Shaping a minibinder for a YjbF family lipoprotein

A binder for the YjbF family lipoprotein from Aeromonadales faces a chemical problem: wherever it settles, it must displace water and repay the cost with side chains of suitable shape and polarity. Here an 81-residue minibinder meets that problem through successive mutations. All structures and binding outcomes are computed predictions, untested by experiment.

Target sequence: MKTAFYAGLARAAALTAVLLLTACSQRAADINHTLRVATVGYKDAVITKEYVTALPYAAIQFKWGDGPRVLSALAFAENDELKWVTQDKTMIVTQHGRLVRTLGFSHDLTYTANINQDPLPQLLQLWQQGKHELLRWGTEHDWQPGYYSGYQAISRFEYRGQEQVSILGEPVTLIKFSEQVVYPKLNIEQENTFWLAADTGVVIKSQQFIGPGLPAVEITLLKPYQP

Starting binder: MDEFYFEFFKKFDSKQNEESIIQFLKNTSDKPLSRQGRKFYIESVSHLIEGGLDSLKKFVKEKLKKDPELYKIYKEYKKSQ

Predicted starting complex, target first:
């Protein structure tokens, strides 16, 4: 009888301690997401599903041009911005899968304007509803080095169908969209590509650019952020 | 000299709590930094993530011993306080 009473008190105390640890752990988990990345070097293309599943943090795979694919860990999540860091002292910032800023590259995207008008967060839904006039938007970009600021870009999304995409060695059926981007002041056109999950519309893979005339970046979501 | 270092050392002094330092580092990711400041920033974030405030403090103390230029910045900060 008294043993059962003490067991009930012990369970209540344990639950209270878990709740307190969870609150502190939430803030620490937001920062500690990159712990394994900071201590482990990566080489091109040797990342397995088992390795990713074991990661204690959200992760993407990032590739610039013909460079190696590298693992990037989530350092900060705030205001729909996800800030991913590598051991090479670079950071990329995505918003709903769109590359919006970079830090530490030879050329950096430093600003993306008008992000609240980006169709990408609702792209699949808008297309399914036939709202094709909403698959367009305009933005402005700043870059460094140099004083490249206020460069307007005008973009339009187009549906490209379903296809299988290899994610960690496994075929995954995704919905492909292209985004045609025109920079009028530079007389340049380029094309972003987004592969969306069919059930959620979340960007699973993309090809984007830090800036016009630079090699493409490839971004693959490996382990999503779970707030 | 980057404004980042002065604000960093202001938060780093022993009376700052972990939440204050974490929020400062979150807010700094969007600000322009020199190449040296950017490197120190990302190293600091990595150490904080790896081992919390204790790891960050250890890193900064060791960096101050090894890096005369950073030590000079720290001394300038202390004089300004």
């Amino acid at each position: 009888m008294k043993t059962a009473f003490y067991a009930g008190l012990a369970r209540a105390a344990a639950l209270t301690a878990v709740l307190l640890l969870t609150a502190c752990s939430q803030r620490a988990a937001d920062i500690n997401h990159t712990l394994r990345v900071a201590t482990v070097g990566y080489k091109d293309a040797v990342i397995t599903k088992e390795y990713v599943t074991a990661l204690p943090y959200a992760a993407i795979q990032f590739k610039w041009g013909d460079g190696p694919r590298v693992l990037s860990a989530l350092a900060f999540a705030e205001n729909d911005e996800l800030k991913w860091v590598t051991q090479d002292k670079t950071m990329i910032v995505t918003q709903h899968g769109r590359l919006v800023r970079t830090l530490g590259f030879s050329h950096d995207l430093t600003y993306t304007a008008n992000i609240n008008q980006d169709p990408l967060p609702q792209l699949l839904q808008l297309w399914q509803q036939g709202k094709h006039e909403l698959l367009r938007w305009g933005t402005e970009h700043d870059w460094q080095p140099g004083y490249y600021s206020g460069y307007q870009a005008i973009s339009r999304f187009e549906y490209r169908g379903q296809e299988q995409v290899s994610i960690l060695g496994e075929p995954v059926t995704l919905i492909k969209f292209s985004e045609q981007v025109v920079y009028p002041k530079l007389n340049i056109e380029q094309e972003n590509t987004f592969w969306l999950a069919a059930d959620t519309g979340v960007v699973i893979k993309s090809q984007q650019f830090i800036g016009p005339g630079l090699p493409a970046v490839e971004i693959t979501l490996l382990k999503p952020y779970q707030p | 000299m980057d404004e980042f270092y002065f604000e960093f050392f202001k938060k780093f002094d022993s009376k700052q709590n972990e939440e204050s330092i974490i929020q400062f580092l979150k807010n700094t990711s969007d600000k322009p930094l020199s190449r040296q400041g950017r490197k120190f920033y990302i190293e600091s974030v990595s150490h904080l993530i790896e081992g919390g405030l204790d790891s960050l403090k250890k890193f900064v103390k060791e960096k101050l011993k090894k890096d005369p230029e950073l030590y000079k910045i720290y001394k300038e900060y202390k004089k300004s306080q």

Each candidate is made from the template, the best design so far, and mutations always refer to the binder.

The first candidate carries L48E in helix 3. The starting binder has no reliable docked position, so L48 has no known partners. This mutation is predicted to be detrimental to binding and is dropped. The variant cannot be placed either, leaving the cause unclear.

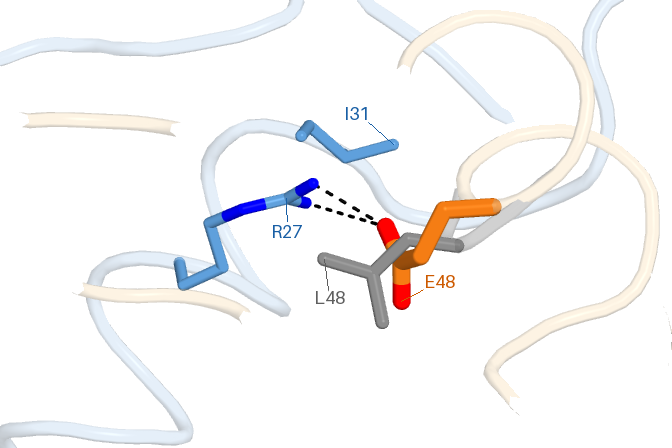
L48E is shown with target R27 and I31, with the old side chain gray, the new one orange and target residues blue. In every panel, a dashed line is a polar contact in that particular model; the text counts only contacts that most of the models share.

The next candidate combines K26M and N27E in helix 2 with I49Y in helix 3, again with no earlier contacts to consult. Predicted binding goes down, and the template stays. Docking remains uncertain, and no single mutation can be blamed.

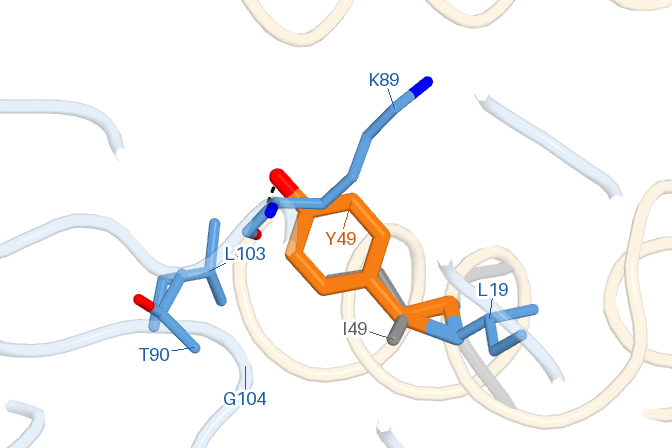
I49Y is shown with target K89, T90 and L103, the old binder overlaid on the new pose.

I49V shortens an isoleucine of the still unplaced binder by one carbon. The modelled complex appears more stable, and this becomes the template. The binder now docks, with V49 against target Y57 and A75, which suggests that valine fits this nonpolar spot more comfortably.

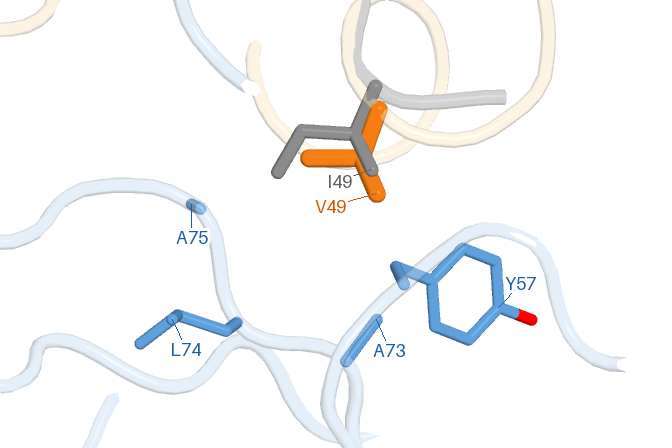
I49V is shown with target Y57 and A75, the old binder overlaid on the new pose.

D30K and I42V come together. Binder D30, in helix 2, lies near the similarly negative target E81, while I42, in helix 3, rests on target K89, T90 and L103. All told, the variant is predicted to bind more strongly, and both mutations are kept. The binder shifts: V42 adds target M91, and K30 grazes target N79, E81 and R101. Binder L25 and V45 gain packing on target F76 and M91 respectively, and binder S29 hydrogen-bonds to target R101. Relief of charge repulsion, a closer fit, or both may be responsible.

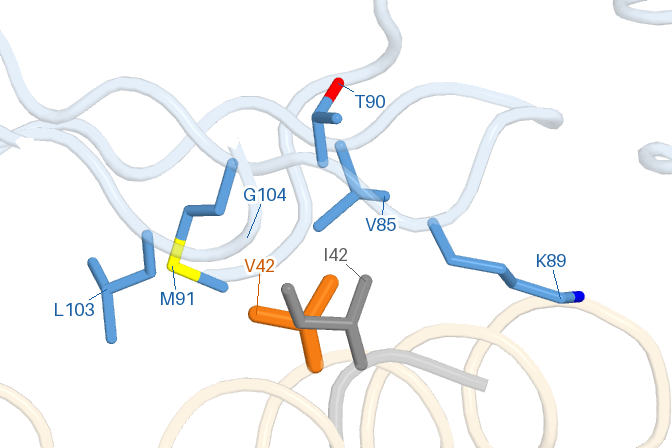
I42V is shown with target K89, T90, M91 and L103.

Y41H replaces a helix 3 tyrosine lying against target M91 and L103. The variant shows greatly reduced predicted binding and is discarded. No dependable pose remains, probably because the smaller, more polar histidine covers those hydrophobic side chains poorly.

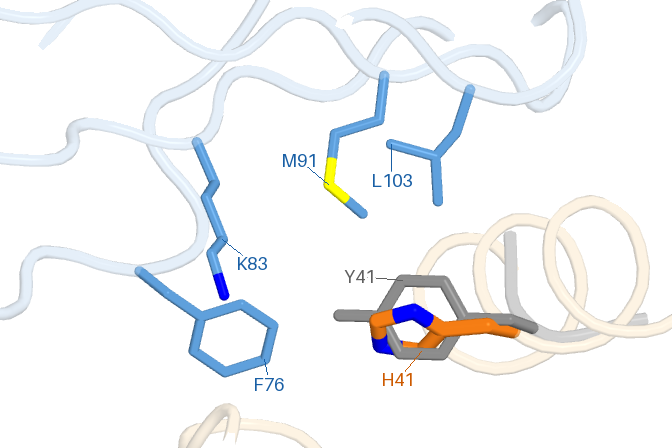
Y41H is shown with target F76, K83, M91 and L103.

Next come L33Q, R38Y and L48R. Binder L33, in a loop, has no steady partner, and L48 only brushes target F76, but R38 meets target L103 and Q144 and forms a salt bridge with target D108. The set is predicted to be severely detrimental to binding and is dropped. Docking becomes uncertain. Losing the salt bridge is a plausible cause, though it is not tested alone.

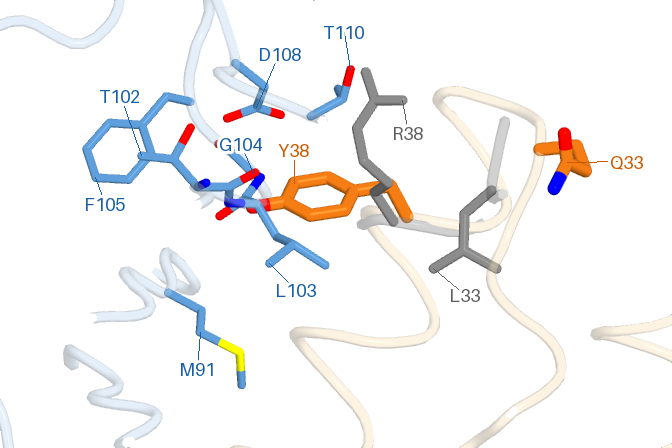
R38Y and L33Q are shown with target L103, F105 and D108, the variant overlaid on the earlier pose.

Another candidate joins L25W, K26L and R38Q. Binder L25 and K26 both lean on target F76, K26 also hydrogen-bonds with target L21 and K83, and R38 pairs with target D108. Computed binding falls sharply, so the template stands. The variant has no clear pose; crowding by tryptophan or the loss of two positive side chains could account for that.

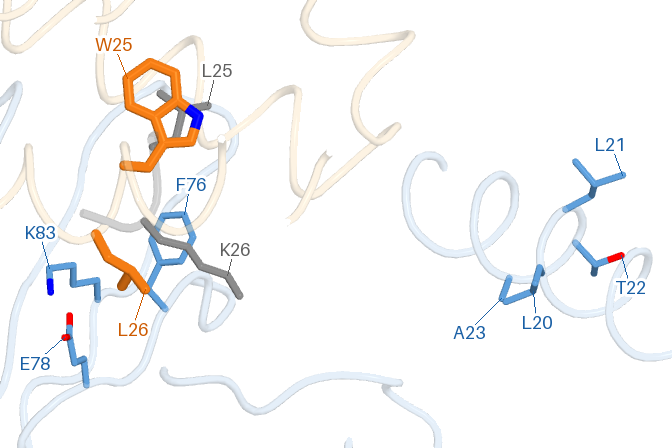
K26L and L25W are shown with target L21, F76, E78 and K83.

V49L enlarges the valine that now touches target I31 and A75. The modelled complex appears more stable, and leucine is carried forward. In a shifted pose, L49 meets target A75 and V85, binder R38 gains a hydrogen bond to target Q144, and binder E43 leaves target K89. Leucine and the original isoleucine are the same size, so branching and shape seem to matter more than bulk.

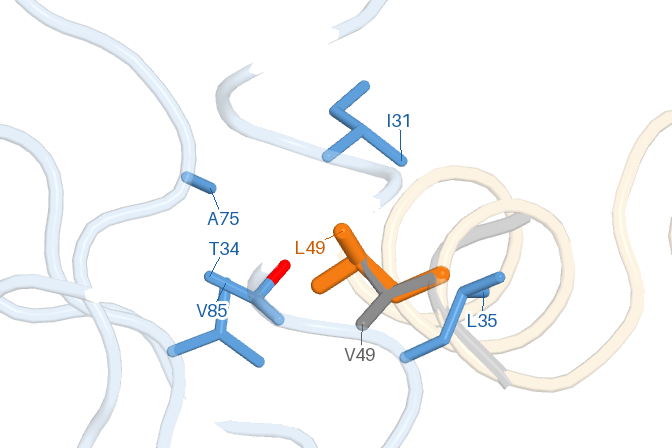
V49L is shown with target I31, A75 and V85, the old binder overlaid on the new pose.

K30D, S46V and L49K follow. Binder K30 currently lacks a steady contact, S46 sits against target K89, and L49 covers target A75 and V85. This variant is predicted to bind far more weakly and is set aside. It no longer docks reliably, perhaps because lysine brings charge onto a nonpolar patch, or because aspartate restores repulsion with target E81.

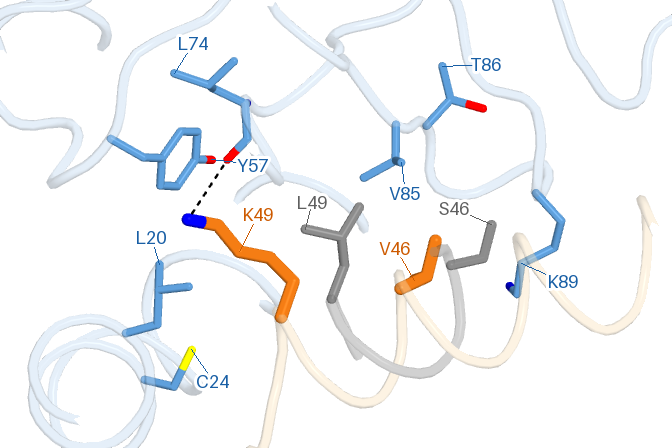
L49K and S46V are shown with target Y57, V85 and K89.

K26Y replaces a lysine that lies along target F76 and E78 and hydrogen-bonds through its backbone to target K83. The variant shows much reduced computed binding and is not kept. Yet Y26 retains those contacts and adds hydrogen bonds to target A77 and E78. The contacts alone do not explain the result, although losing a positive charge beside target E78 may contribute.

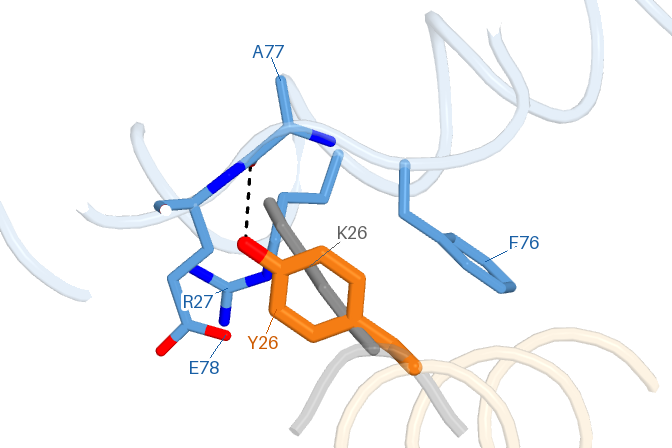
K26Y is shown with target F76, A77 and E78.

S29D, L33M and Y71F alter lightly engaged positions. Binder S29 now has no steady partner, nor does Y71 in helix 5, and L33 skims target L103 and Q144. Together the mutations are predicted to be beneficial, and all enter the template. The pose adjusts, and D29 forms salt bridges with target K83 and R101 while touching target L103. Binder K30 now pairs with target E81, and binder E43 regains target K89. M33 and F71 add no contacts, so the new charge network is the likeliest reason, apparently outweighing the closeness of D29 to target E81.

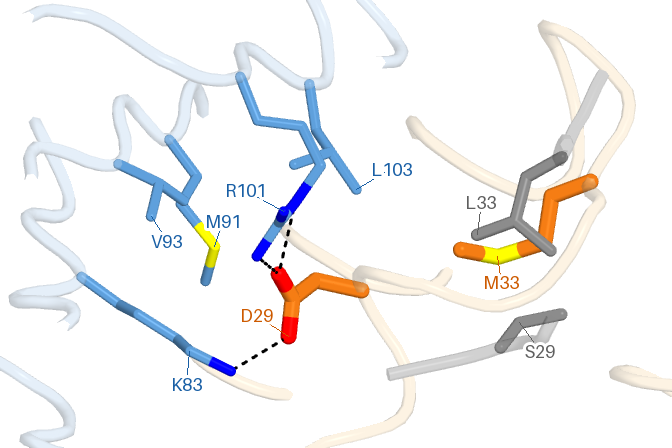
S29D and L33M are shown with target K83, R101 and L103, the old binder overlaid on the new pose.

E50Q and G51L change the end of helix 3, where E50 touches target N32, and the adjoining loop, where G51 has no steady partner. Predicted binding drops steeply, and neither is retained. The binder loses its defined pose. The negative charge may matter, or the loop may need a backbone shape that glycine adopts more easily.

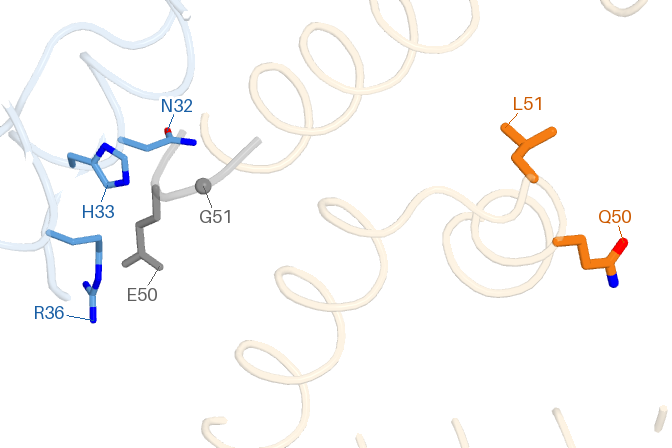
E50Q and G51L are shown with target N32, H33 and R36, the variant overlaid on the earlier pose.

R35Y arrives with K61E and K65E. Binder R35, in helix 3, lightly contacts target F105, S106 and Q144, while the two helix 4 lysines make no lasting contact. The modelled complex appears more stable, and all three are kept. Y35 merely grazes target G104 and F105, so the contacts offer little explanation, though a less positive overall charge might help.

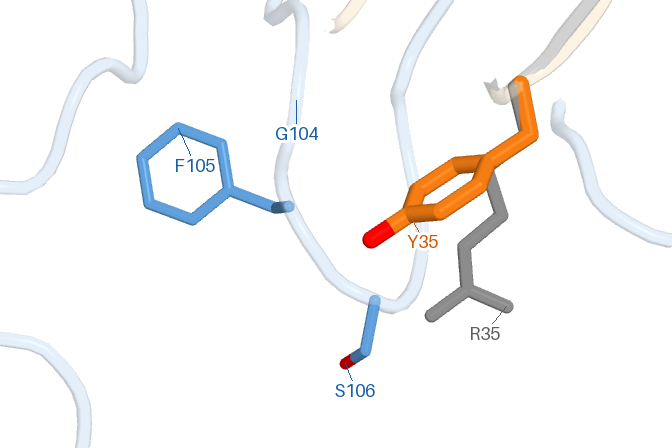
R35Y is shown with target G104, F105 and S106.

I22K and H47S change residues that only brush target F76 and K89, respectively. The variant is predicted to bind about as well as the template, which stays. The pose shifts, with K22 still skimming target F76 and S47 lacking a steady partner, suggesting that both positions are peripheral.

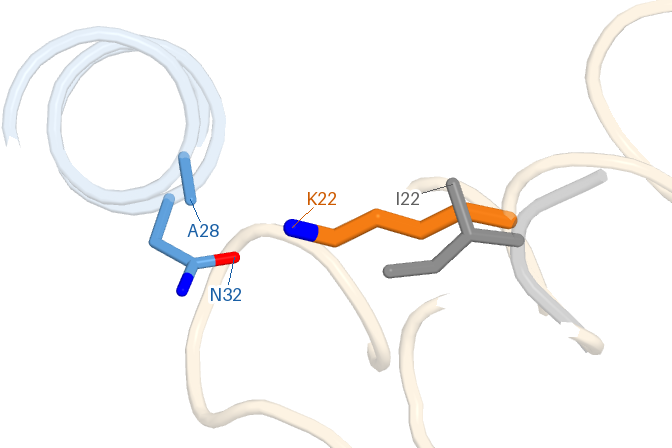
I22K is shown with target A28 and N32, the old binder overlaid on the new pose.

I22K is then tried alone, replacing the helix 2 isoleucine at the edge of target F76. It shows essentially unchanged predicted binding and is not adopted. Lysine makes the same glancing contact, which probably contributes little.

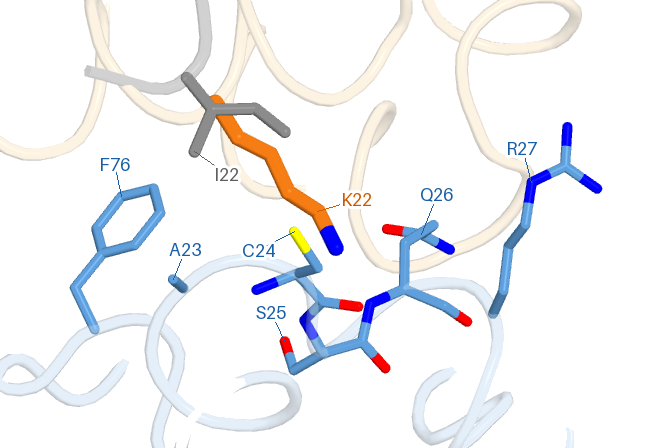
I22K is shown with target Q26, R27 and F76.

The best design carries S29D, D30K, L33M, R35Y, I42V, I49L, K61E, K65E and Y71F. It has a confidently modelled interface and is predicted to bind far better than the starting binder.

Final binder: MDEFYFEFFKKFDSKQNEESIIQFLKNTDKKPMSYQGRKFYVESVSHLLEGGLDSLKKFVEEKLEKDPELFKIYKEYKKSQ

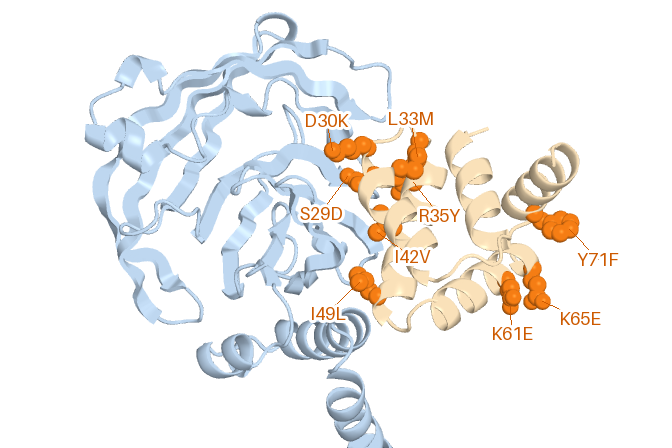
The final complex is shown with the target pale blue, the binder pale orange and side chains that differ from the start as orange spheres.

The predictions favor a binder whose helices 2 and 3 cover hydrophobic residues on the target's strands. Binder L25 and V45 meet target F76, the aromatic Y41 and compact V42 cover target M91 and L103, and leucine is the best residue tried at binder position 49, against target A75. Around this core they favor complementary charges: binder K26 with target E78, D29 with target K83 and R101, K30 with target E81, and R38 with target D108.

They disfavor histidine at binder position 41 and tyrosine at 26, despite that tyrosine's extra contacts. Less certainly, because the mutations come in groups, they argue against a negative charge at 30, lysine at 49, removing R38, or replacing E50 and G51 together.